# What Does the Helical Face of a RelE/ParE Toxin Ask of a Nanobody?

What is the target? It is a type II toxin-antitoxin system toxin of the RelE/ParE family, the toxic half of a bacterial toxin-antitoxin pair. The sequence used here may be one domain of it.

Target sequence: MKVSIHAGQRFLERVIATRNYTCFDVNTAIAYLEKVLEDVVPTSRTAQFALPGFENYKVVYRDNNVITIIPKGDKHV

Where does the binder sit? The site combines helices and loops. Helical residues such as Phe11, Leu12, Ile16, Thr28, Ala29 and Tyr32 offer a largely greasy surface, while Lys35 and Glu38 add charge. Around them lie loop residues, including Thr18, Asn20, Asp39, Pro52, Gly53 and Phe54.

The binder is a nanobody, a single antibody domain that reaches its target mostly through three loops, CDR1, CDR2 and CDR3. Residues are numbered sequentially along each chain, not by an antibody scheme.

Starting binder sequence: QVQLQESGGGLVQPGGSLRLSCAASGSISSIKATGWYRQAPGKQREPVAISTDDDSPLYAEPVKGRFTISRDNAQNKVYLQMNSLKPEDTAVYYCWLHISSRGRQSWGQGTQVTVSS

Backbone model:
């Protein structure tokens, strides 16, 4: 599946907790997410599932794309 | 299958250094990603550093420039070099691995790091 720029930015901001990131950091985040998600097979065209290694976060998936990363069960979503 | 043991924690003065080790039983070549988390008293566990086998590491903002994650495939170990330690770095530090194609992870028991004068 492909990881959007937005999802890479949310991963850096929410999961890694860094605000001072460059475009290179975003590209690294995208590459990391694509590697750890490469074998995940969502059950439908739209899905939310746990981010591997970061159990407090969910991946938001639509039509072969990772749209964003959100906190699991967090009302601040 | 893969079991992790963290070591290298302890009491250190501000400005000091520690190197954490994470020994993995099994083949480390099957590991897709690795990283370090920490949990301070009364706080949620937070990521510190992540790495893959072919990408540059990512670091949380509070530790950028001070911490370095590394990996020794010959010894099946993952390291976190922590320099310029601050009281805010006081926490239990956990190693984790992302292994196999189904997103399987393993967690260690943690090692206590205390930074206090």
């Amino acid at each position: 599946m492909k990881v959007s720029i937005h999802a890479g930015q949310r991963f850096l901001e929410r999961v890694i907790a860094t605000r001072n990131y460059t475009c290179f950091d975003v590209n690294t985040a995208i590459a990391y997410l694509e590697k750890v998600l490469e074998d995940v097979v969502p059950t439908s065209r739209t899905a939310q599932f746990a981010l591997p290694g970061f159990e407090n976060y969910k991946v938001v998936y639509r039509d072969n794309n990772v749209i964003t990363i959100i906190p699991k069960g967090d009302k601040h979503v | 299958q893969v079991q992790l043991q963290e070591s290298g924690g302890g009491l250190v003065q501000p400005g000091g250094s520690l190197r954490l080790s994470c020994a993995a039983s099994g083949s480390i070549s099957s590991i897709k990603a690795t990283g370090w988390y920490r949990q301070a008293p009364g706080k949620q566990r937070e990521p510190v550093a992540i790495s893959t086998d072919d990408d540059s590491p990512l670091y949380a903002e509070p530790v950028k420039g001070r911490f370095t994650i590394s990996r020794d495939n010959a010894q099946n170990k993952v390291y976190l070099q922590m320099n310029s330690l601050k009281p805010e770095d006081t926490a239990v530090y956990y190693c984790w691995l992302h292994i196999s194609s189904r997103g399987r992870q393993s967690w260690g028991q943690g090692t206590q790091v205390t930074v206090s004068s």

Every structure below is a computer prediction, and every verdict on binding is derived from such predictions; nothing has been measured. Each variant is compared with the parent sequence, meaning the best design so far.

## 1. D53S + L58Y

What happens when two CDR2 residues change together, Asp53 to a small neutral serine and Leu58 to a larger aromatic tyrosine?

Result: the modelled interface deteriorates sharply, and the parent sequence stays. In the parent, the binder's Asp53 forms a salt bridge with the target's Lys35, and Leu58 nestles against Leu12, Thr28 and Ala29. The variant's placement is too uncertain to read new contacts. Tyrosine's extra bulk and polarity may suit that greasy spot poorly, but the pair cannot be separated.

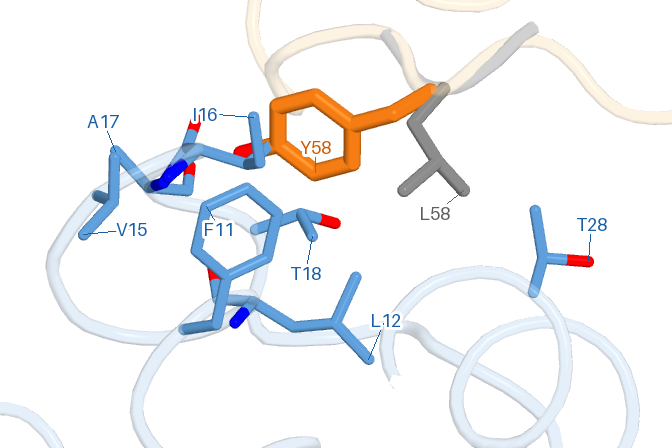
L58Y laid onto the earlier design's pose, with target residues including Leu12, Val15 and Thr28; the old side chain is gray, the new one orange and the target's residues blue. Throughout, dashed lines are the polar contacts of just the one model drawn; the text goes by what most predictions agree on, which may be fewer bonds.

## 2. D55E + Y59R

Still in CDR2, what if Asp55 becomes the longer glutamate and Tyr59 becomes a positively charged arginine?

Result: predicted affinity is essentially unchanged, so neither substitution is kept. Asp55 only grazes the target's Ala31, whereas Glu55 rests against it, as its greater length would allow. Residue 59 touches Ile16 and Thr18 only lightly, before and after. The binder's Lys32 also gains contacts with Lys35 and Glu38. These small gains bring no predicted benefit.

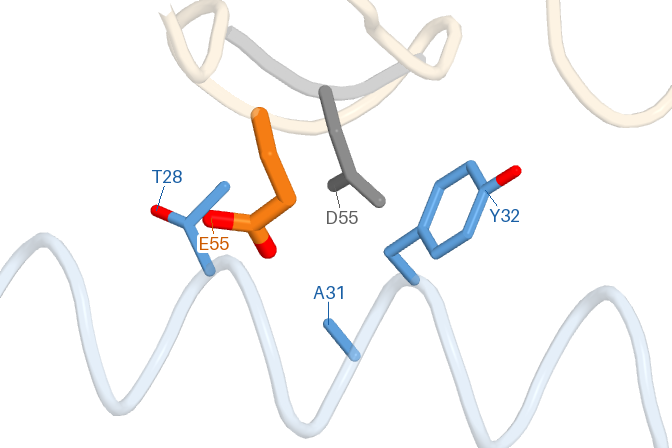
D55E beside the target's Thr28, Ala31 and Tyr32.

## 3. L58G + Q105F

What if Leu58 in CDR2 gives up its side chain to become glycine, while Gln105 in CDR3 becomes an aromatic phenylalanine?

Result: the modelled interface is far worse, and the parent sequence carries on. Leu58 had filled a place beside the target's Leu12, Thr28 and Ala29, and Gln105 had rested on Gly53. No reliable placement emerges for the variant. Glycine has no side chain with which to replace leucine's greasy contacts, a likely part of the loss, though Phe105 may share the blame.

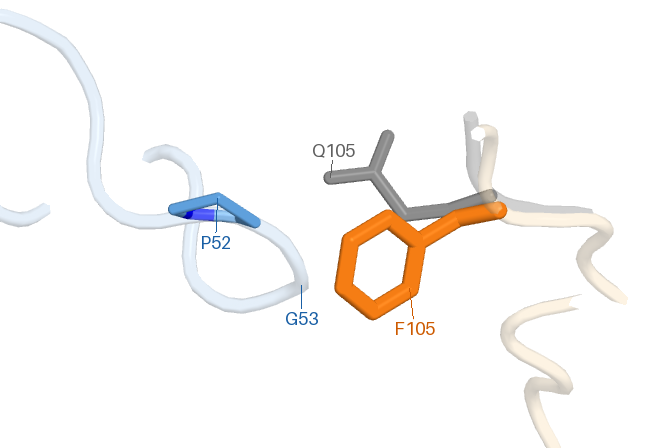
Q105F laid onto the earlier design's pose, with the target's Pro52 and Gly53.

## 4. A33V + L58E

How does the interface respond when Ala33 in CDR1 grows into valine and Leu58 in CDR2 becomes a charged glutamate?

Result: predicted affinity decreases greatly, and both substitutions are dropped. Ala33 sits against the target's Tyr32, and Leu58 against Leu12, Thr28 and Ala29. The variant's position is not predicted well enough to say what replaces them. A negative charge is probably unwelcome beside Leu12 and Ala29, but A33V changes at the same time and could contribute.

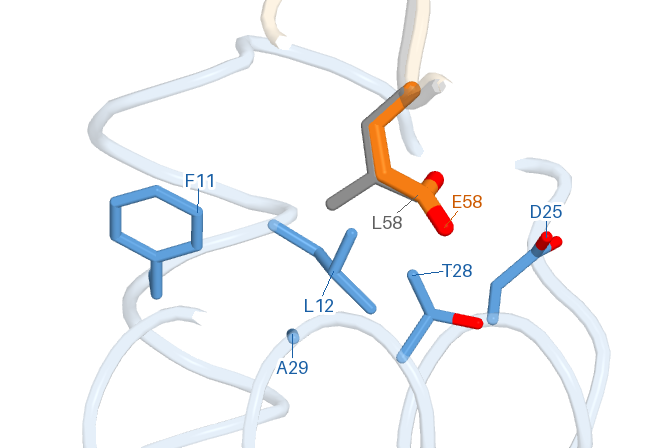
L58E laid onto the earlier design's pose, with target residues including Leu12, Asp25, Thr28 and Ala29.

## 5. W96L + H98M

Now to CDR3: what if Trp96 shrinks to leucine and His98 becomes the flexible, greasy methionine?

Result: the modelled interface neither improves nor deteriorates noticeably, and the parent sequence remains. Trp96 had touched the target's Tyr32 and Gly53; Leu96 makes no lasting contact. Met98 keeps histidine's place against Val36, and the binder's Lys32 gains a contact with Lys35. The tryptophan contacts seem to matter less than their size suggests, at least when Met98 is present.

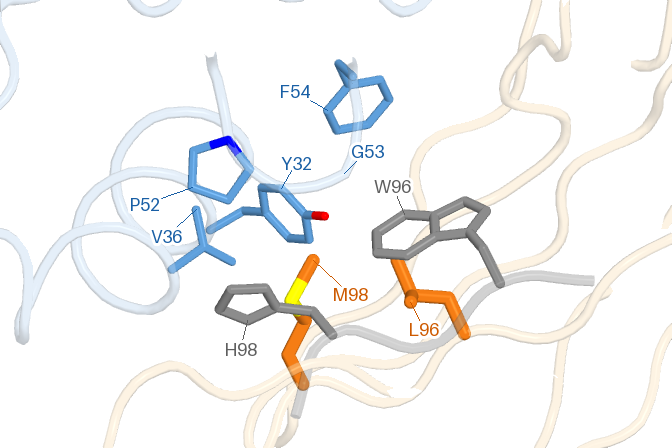
W96L and H98M near target residues including Tyr32, Val36, Pro52 and Gly53.

## 6. I50L + Y59F

Can CDR2 tolerate two conservative swaps, Ile50 to its isomer leucine and Tyr59 to phenylalanine, which lacks only the hydroxyl?

Result: predicted affinity holds level, and the parent sequence is retained. Leu50 keeps isoleucine's contacts with the target's Phe11, Ile16 and Tyr32 and adds Phe54. Phe59, like Tyr59, merely brushes Ile16 and Thr18. Elsewhere, the binder's Pro47 loses Val15. Leucine and isoleucine are alike in size and greasiness, which plausibly explains the tolerance at position 50.

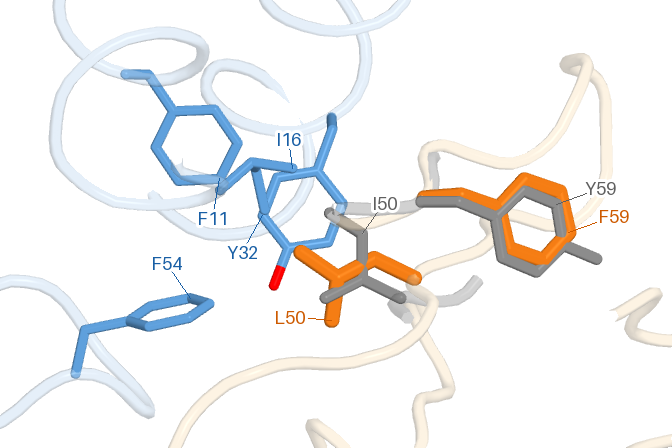
I50L and Y59F with the target's Phe11, Ile16, Tyr32 and Phe54.

## 7. D55N + L58F

What if Asp55 loses its charge as asparagine, while Leu58 becomes a bulkier, aromatic phenylalanine, both in CDR2?

Result: the modelled interface deteriorates, and the parent sequence stands. Asp55 had little contact to lose, just a light touch on the target's Ala31. Leu58 had more, with Leu12, Thr28 and Ala29 around it. The new arrangement is not confidently modelled. Phe58 is greasy too, so if it is at fault, size or shape is the likelier problem; D55N cannot be excluded.

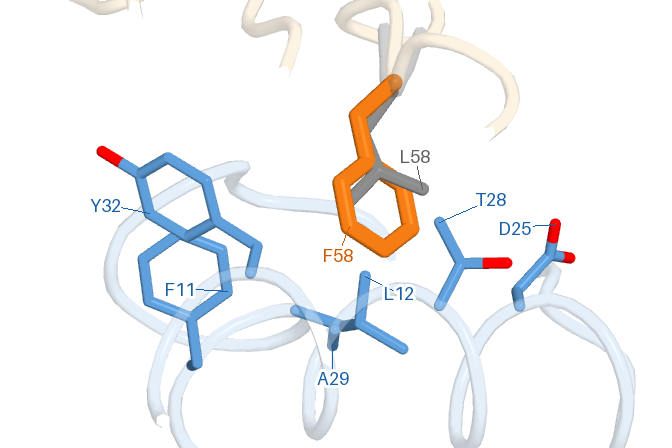
L58F with target residues including Phe11, Leu12, Thr28, Ala29 and Tyr32.

## 8. Y59D + S101V

What follows when Tyr59 in CDR2 becomes a small, negatively charged aspartate and Ser101 in CDR3 becomes a greasy valine?

Result: predicted affinity decreases, and neither change is adopted. The old contacts offer little explanation: Tyr59 only skims the target's Ile16 and Thr18, and Ser101 has no stable partner at this stage. The variant's own contacts are too uncertain to interpret. The reason stays open.

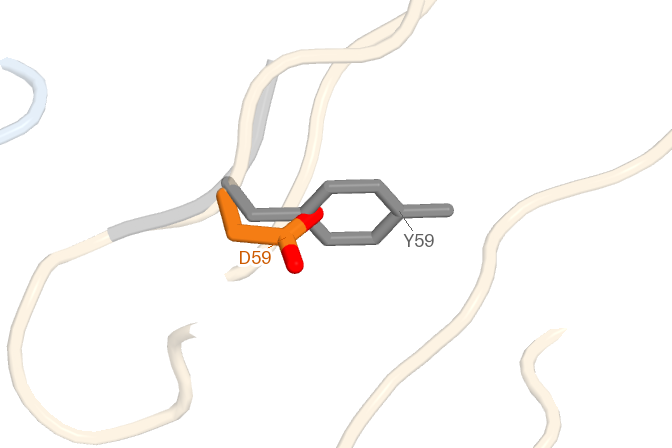
Y59D, with no target residue close enough to be drawn.

## 9. D53I + S56E

Suppose CDR2 swaps charge for grease at one position and gains charge at another: Asp53 to isoleucine, Ser56 to glutamate. What then?

Result: the modelled interface is worse, and the parent sequence is unchanged. Asp53 had paired its negative charge with the target's positive Lys35, which isoleucine cannot do. Ser56 had only a faint contact with Thr28. Losing the charge pair is a possible reason, but the variant lacks a trustworthy pose, and S56E may be responsible instead.

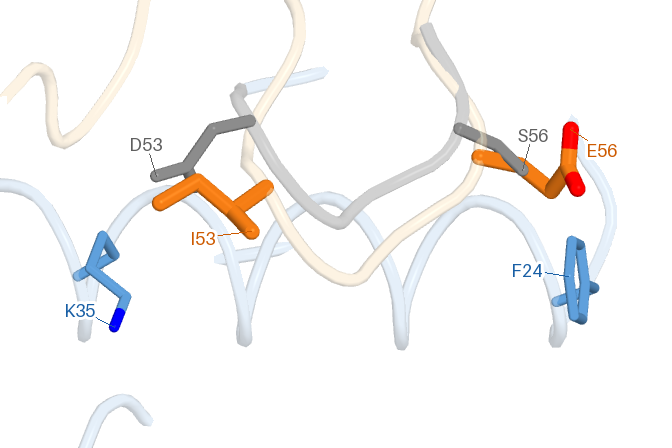
D53I and S56E with the target's Phe24 and Lys35.

## 10. D53S + Q105E

What if Asp53 in CDR2 becomes serine and Gln105 in CDR3 takes on a negative charge as glutamate?

Result: predicted affinity increases, and this variant becomes the parent sequence. Ser53 has no steady contact, so the salt bridge to the target's Lys35 is gone. Glu105 keeps touching Gly53, adds Pro52, and hydrogen-bonds to Gly53's backbone. The binder's Lys32 gains Lys35, while Pro47 loses Val15. The new polar contact at Gly53 may help outweigh the lost charge pair, although the two substitutions are not tested apart.

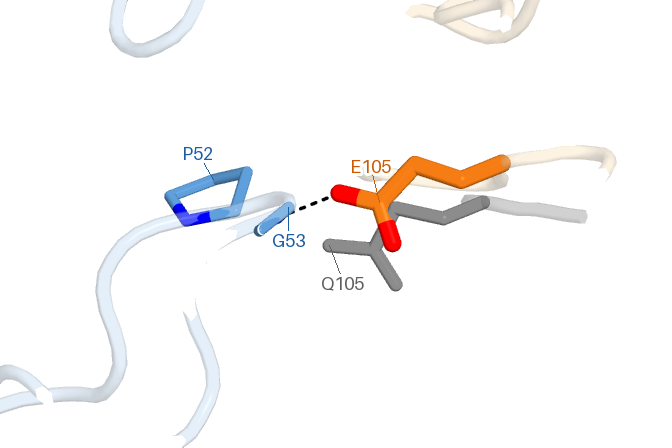
Q105E beside the target's Pro52 and Gly53.

## 11. S51L + H98R

Starting from Ser53 and Glu105, what if Ser51 in CDR2 becomes the greasy leucine and His98 in CDR3 becomes the long, positively charged arginine?

Result: the modelled interface improves again, and both substitutions are carried forward. Arg98 keeps histidine's contacts with the target's Val36 and Pro52. Leu51 has no steady partner; Ser51 had only grazed Tyr32. The binder's Lys32 gains Val36 but lies near the like-charged Lys35, and Ser53 now meets Lys35. Trp96 loses Gly53, and Glu105 loses Pro52. These mixed shifts do not clearly explain the gain.

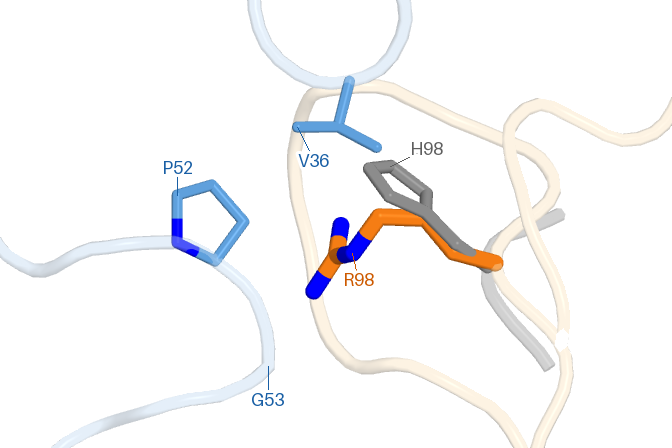
H98R with the target's Val36, Pro52 and Gly53.

## 12. D54E + P57I

What does CDR2 make of lengthening Asp54 to glutamate and replacing Pro57 with isoleucine?

Result: predicted affinity falls steeply, so the parent sequence stays. Asp54 has no stable target contact in this parent, and Pro57 barely meets the target's Thr28. With so little contact to lose, and no dependable placement for the variant, the drop has no clear explanation. Nor can it be assigned to either substitution.

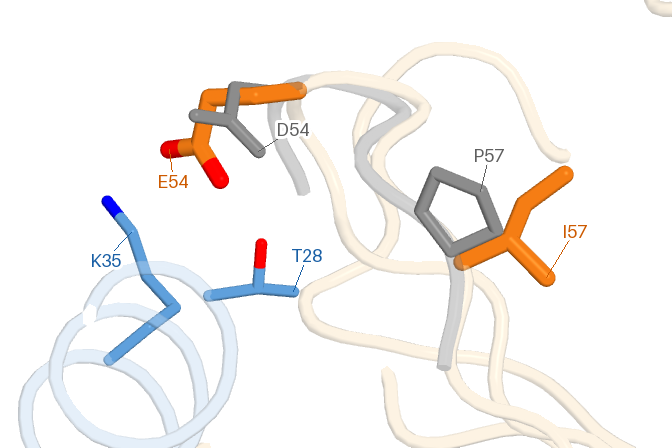
D54E and P57I with the target's Thr28 and Lys35.

## 13. S53D + S56A

What if Ser53 returns to its original aspartate, while Ser56, also in CDR2, loses its hydroxyl to become alanine?

Result: the modelled interface becomes much worse, and both are rejected. Asp53 does recover its salt bridge with the target's Lys35 and still rests on it, and Ala56 keeps serine's contact with Thr28. Yet the binder's Lys32 loses contacts with Val36 and Glu38. A restored charge pair evidently does not guarantee a better prediction. The disturbance around Lys32 may matter more, but its cause is not isolated.

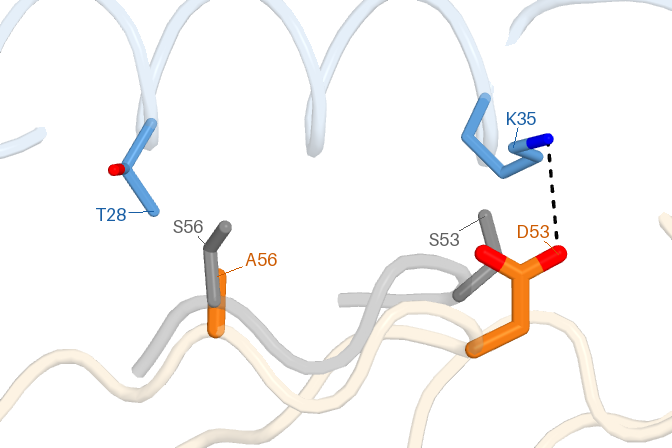
S53D and S56A with the target's Thr28 and Lys35.

## 14. L51S + S56A

What if Leu51 goes back to serine and Ser56 is again made alanine?

Result: predicted affinity decreases by a large margin, leaving the parent sequence in place. Residue 51 has no steady target contact in either form. Ala56 only grazes Thr28, where Ser56 had rested on it. Farther off, the binder's Lys32 loses Val36 and its salt bridge with Asp39, and Ser53 loses Lys35. The lost pairing of opposite charges may be part of the reason, whichever substitution sets it off.

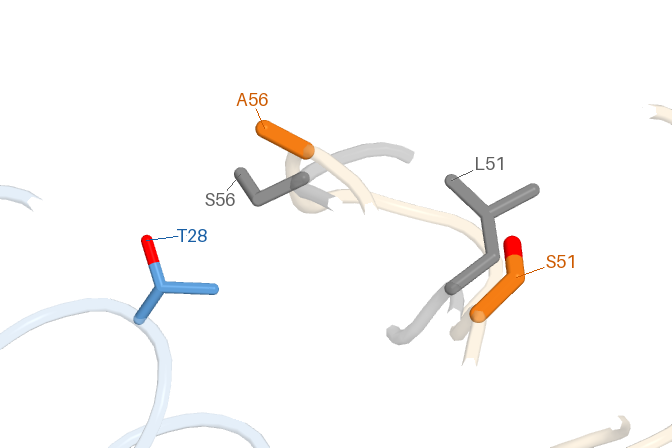
L51S and S56A near the target's Thr28.

## 15. S53T + R102D

What if Ser53 in CDR2 gains a methyl group as threonine, while Arg102 in CDR3 flips from positive to negative as aspartate?

Result: the modelled interface deteriorates severely, and the parent sequence persists. Thr53 loses serine's contact with the target's Lys35. Arg102 had lightly touched Asp39 and Val41; Asp102 holds onto neither. The binder's Lys32 loses Val36, and Ser101 loses its hydrogen bond to Val36's backbone. A negative charge near Asp39 may be repelled, though S53T could also contribute.

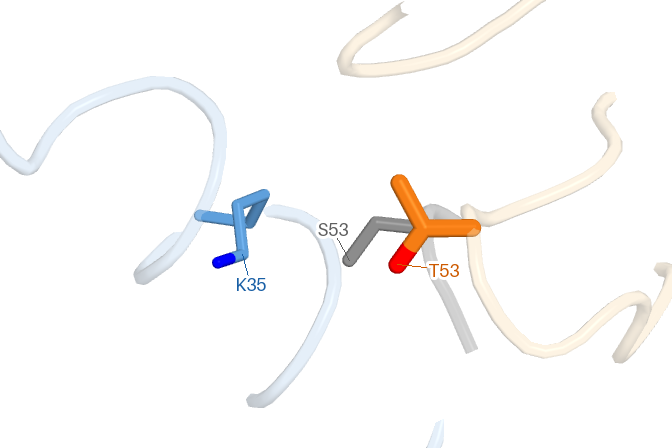
S53T beside the target's Lys35.

## 16. S101G + E105S

Two CDR3 side chains shrink here: Ser101 to glycine and Glu105 to serine. How much does the interface notice?

Result: predicted affinity decreases, and neither substitution is kept. In this parent, Ser101 hydrogen-bonds to the backbone of the target's Val36 and Asp39; Gly101 only brushes Asp39. Ser105 loses Glu105's contact with Gly53. The binder's Glu61 gains hydrogen bonds with Arg19 and Asn20, and Trp96 regains Gly53, but Lys32, Ser53 and Lys64 each lose a contact. Glycine has no hydroxyl to offer, a likely contributor to the loss.

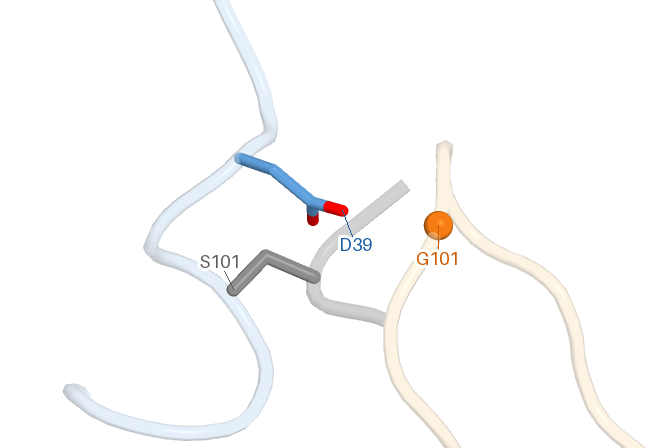
S101G beside the target's Asp39, with the old binder laid onto the new pose.

## 17. S56L + L58G

What if CDR2 moves its grease, with Ser56 becoming leucine and Leu58 becoming glycine?

Result: the modelled interface is far worse, and the parent sequence holds. Ser56 had rested on the target's Thr28, and Leu58 on Leu12, Asp25, Thr28 and Ala29. The variant cannot be placed with confidence. Leucine at 56 apparently does not make up for the side chain missing at 58, though S56L may itself do harm.

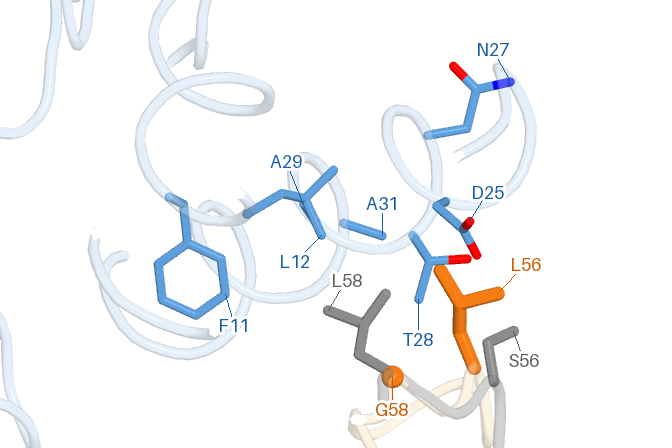
S56L and L58G laid onto the earlier design's pose, with target residues including Leu12, Asp25, Thr28 and Ala29.

## 18. Y59F + E105F

Finally, what if Tyr59 in CDR2 loses its hydroxyl as phenylalanine, and Glu105 in CDR3 trades its charge for an aromatic ring?

Result: predicted affinity drops heavily, and the parent sequence is final. Tyr59 only grazes the target's Ile16 and Thr18, while Glu105 rests on Gly53. The new contacts cannot be read reliably. Y59F made no difference alongside I50L, so suspicion leans towards Phe105, whose ring lacks glutamate's charge and polarity. That earlier test used a different parent, so doubt remains.

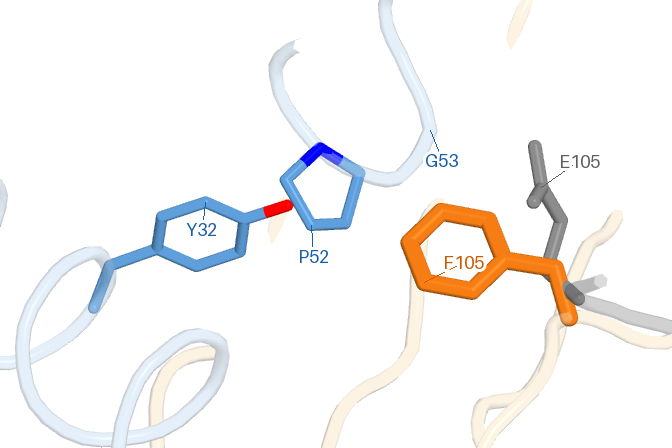
E105F laid onto the earlier design's pose, with the target's Tyr32, Pro52 and Gly53.

## What does this target want from a binder?

The overall best design carries S51L, D53S, H98R and Q105E, and its modelled interface is far better than the starting one. Confidence in that predicted interface is moderate.

Final binder sequence: QVQLQESGGGLVQPGGSLRLSCAASGSISSIKATGWYRQAPGKQREPVAILTSDDSPLYAEPVKGRFTISRDNAQNKVYLQMNSLKPEDTAVYYCWLRISSRGRESWGQGTQVTVSS

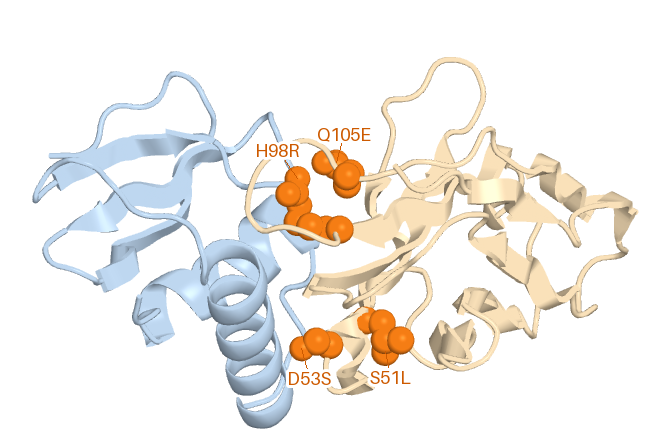
The whole final complex, with the target pale blue, the binder pale orange and the side chains that differ from the start shown as orange spheres.

Which positions carry the interface? The predictions most consistently favor leucine at 58, a mid-sized greasy side chain against the target's Leu12, Thr28 and Ala29. Tyrosine, phenylalanine, glutamate and glycine there all belong to losing variants, always with a partner substitution. Position 50 also favors grease, and isoleucine and leucine seem interchangeable.

At 105, near Gly53, glutamate is favored; variants with phenylalanine or serine fare worse. At 98, arginine appears in the best design and reaches Val36 and Pro52, but its separate value is unknown. Ser101 is worth keeping for its hydrogen bonds to the backbone of Val36 and Asp39, and Lys32 for its salt bridges with Glu38 and Asp39. Glu61 and Lys64, never altered, supply polar contacts around Thr18 and Asn20.

What should be avoided? The predictions speak against charge or aromatic bulk at 58, an aromatic ring at 105, and chasing the Lys35 salt bridge through Asp53 for its own sake. Serine is the safer choice at 53 and 56, although every test there involves a second substitution. Leu51 is favored too, for reasons its contacts do not reveal.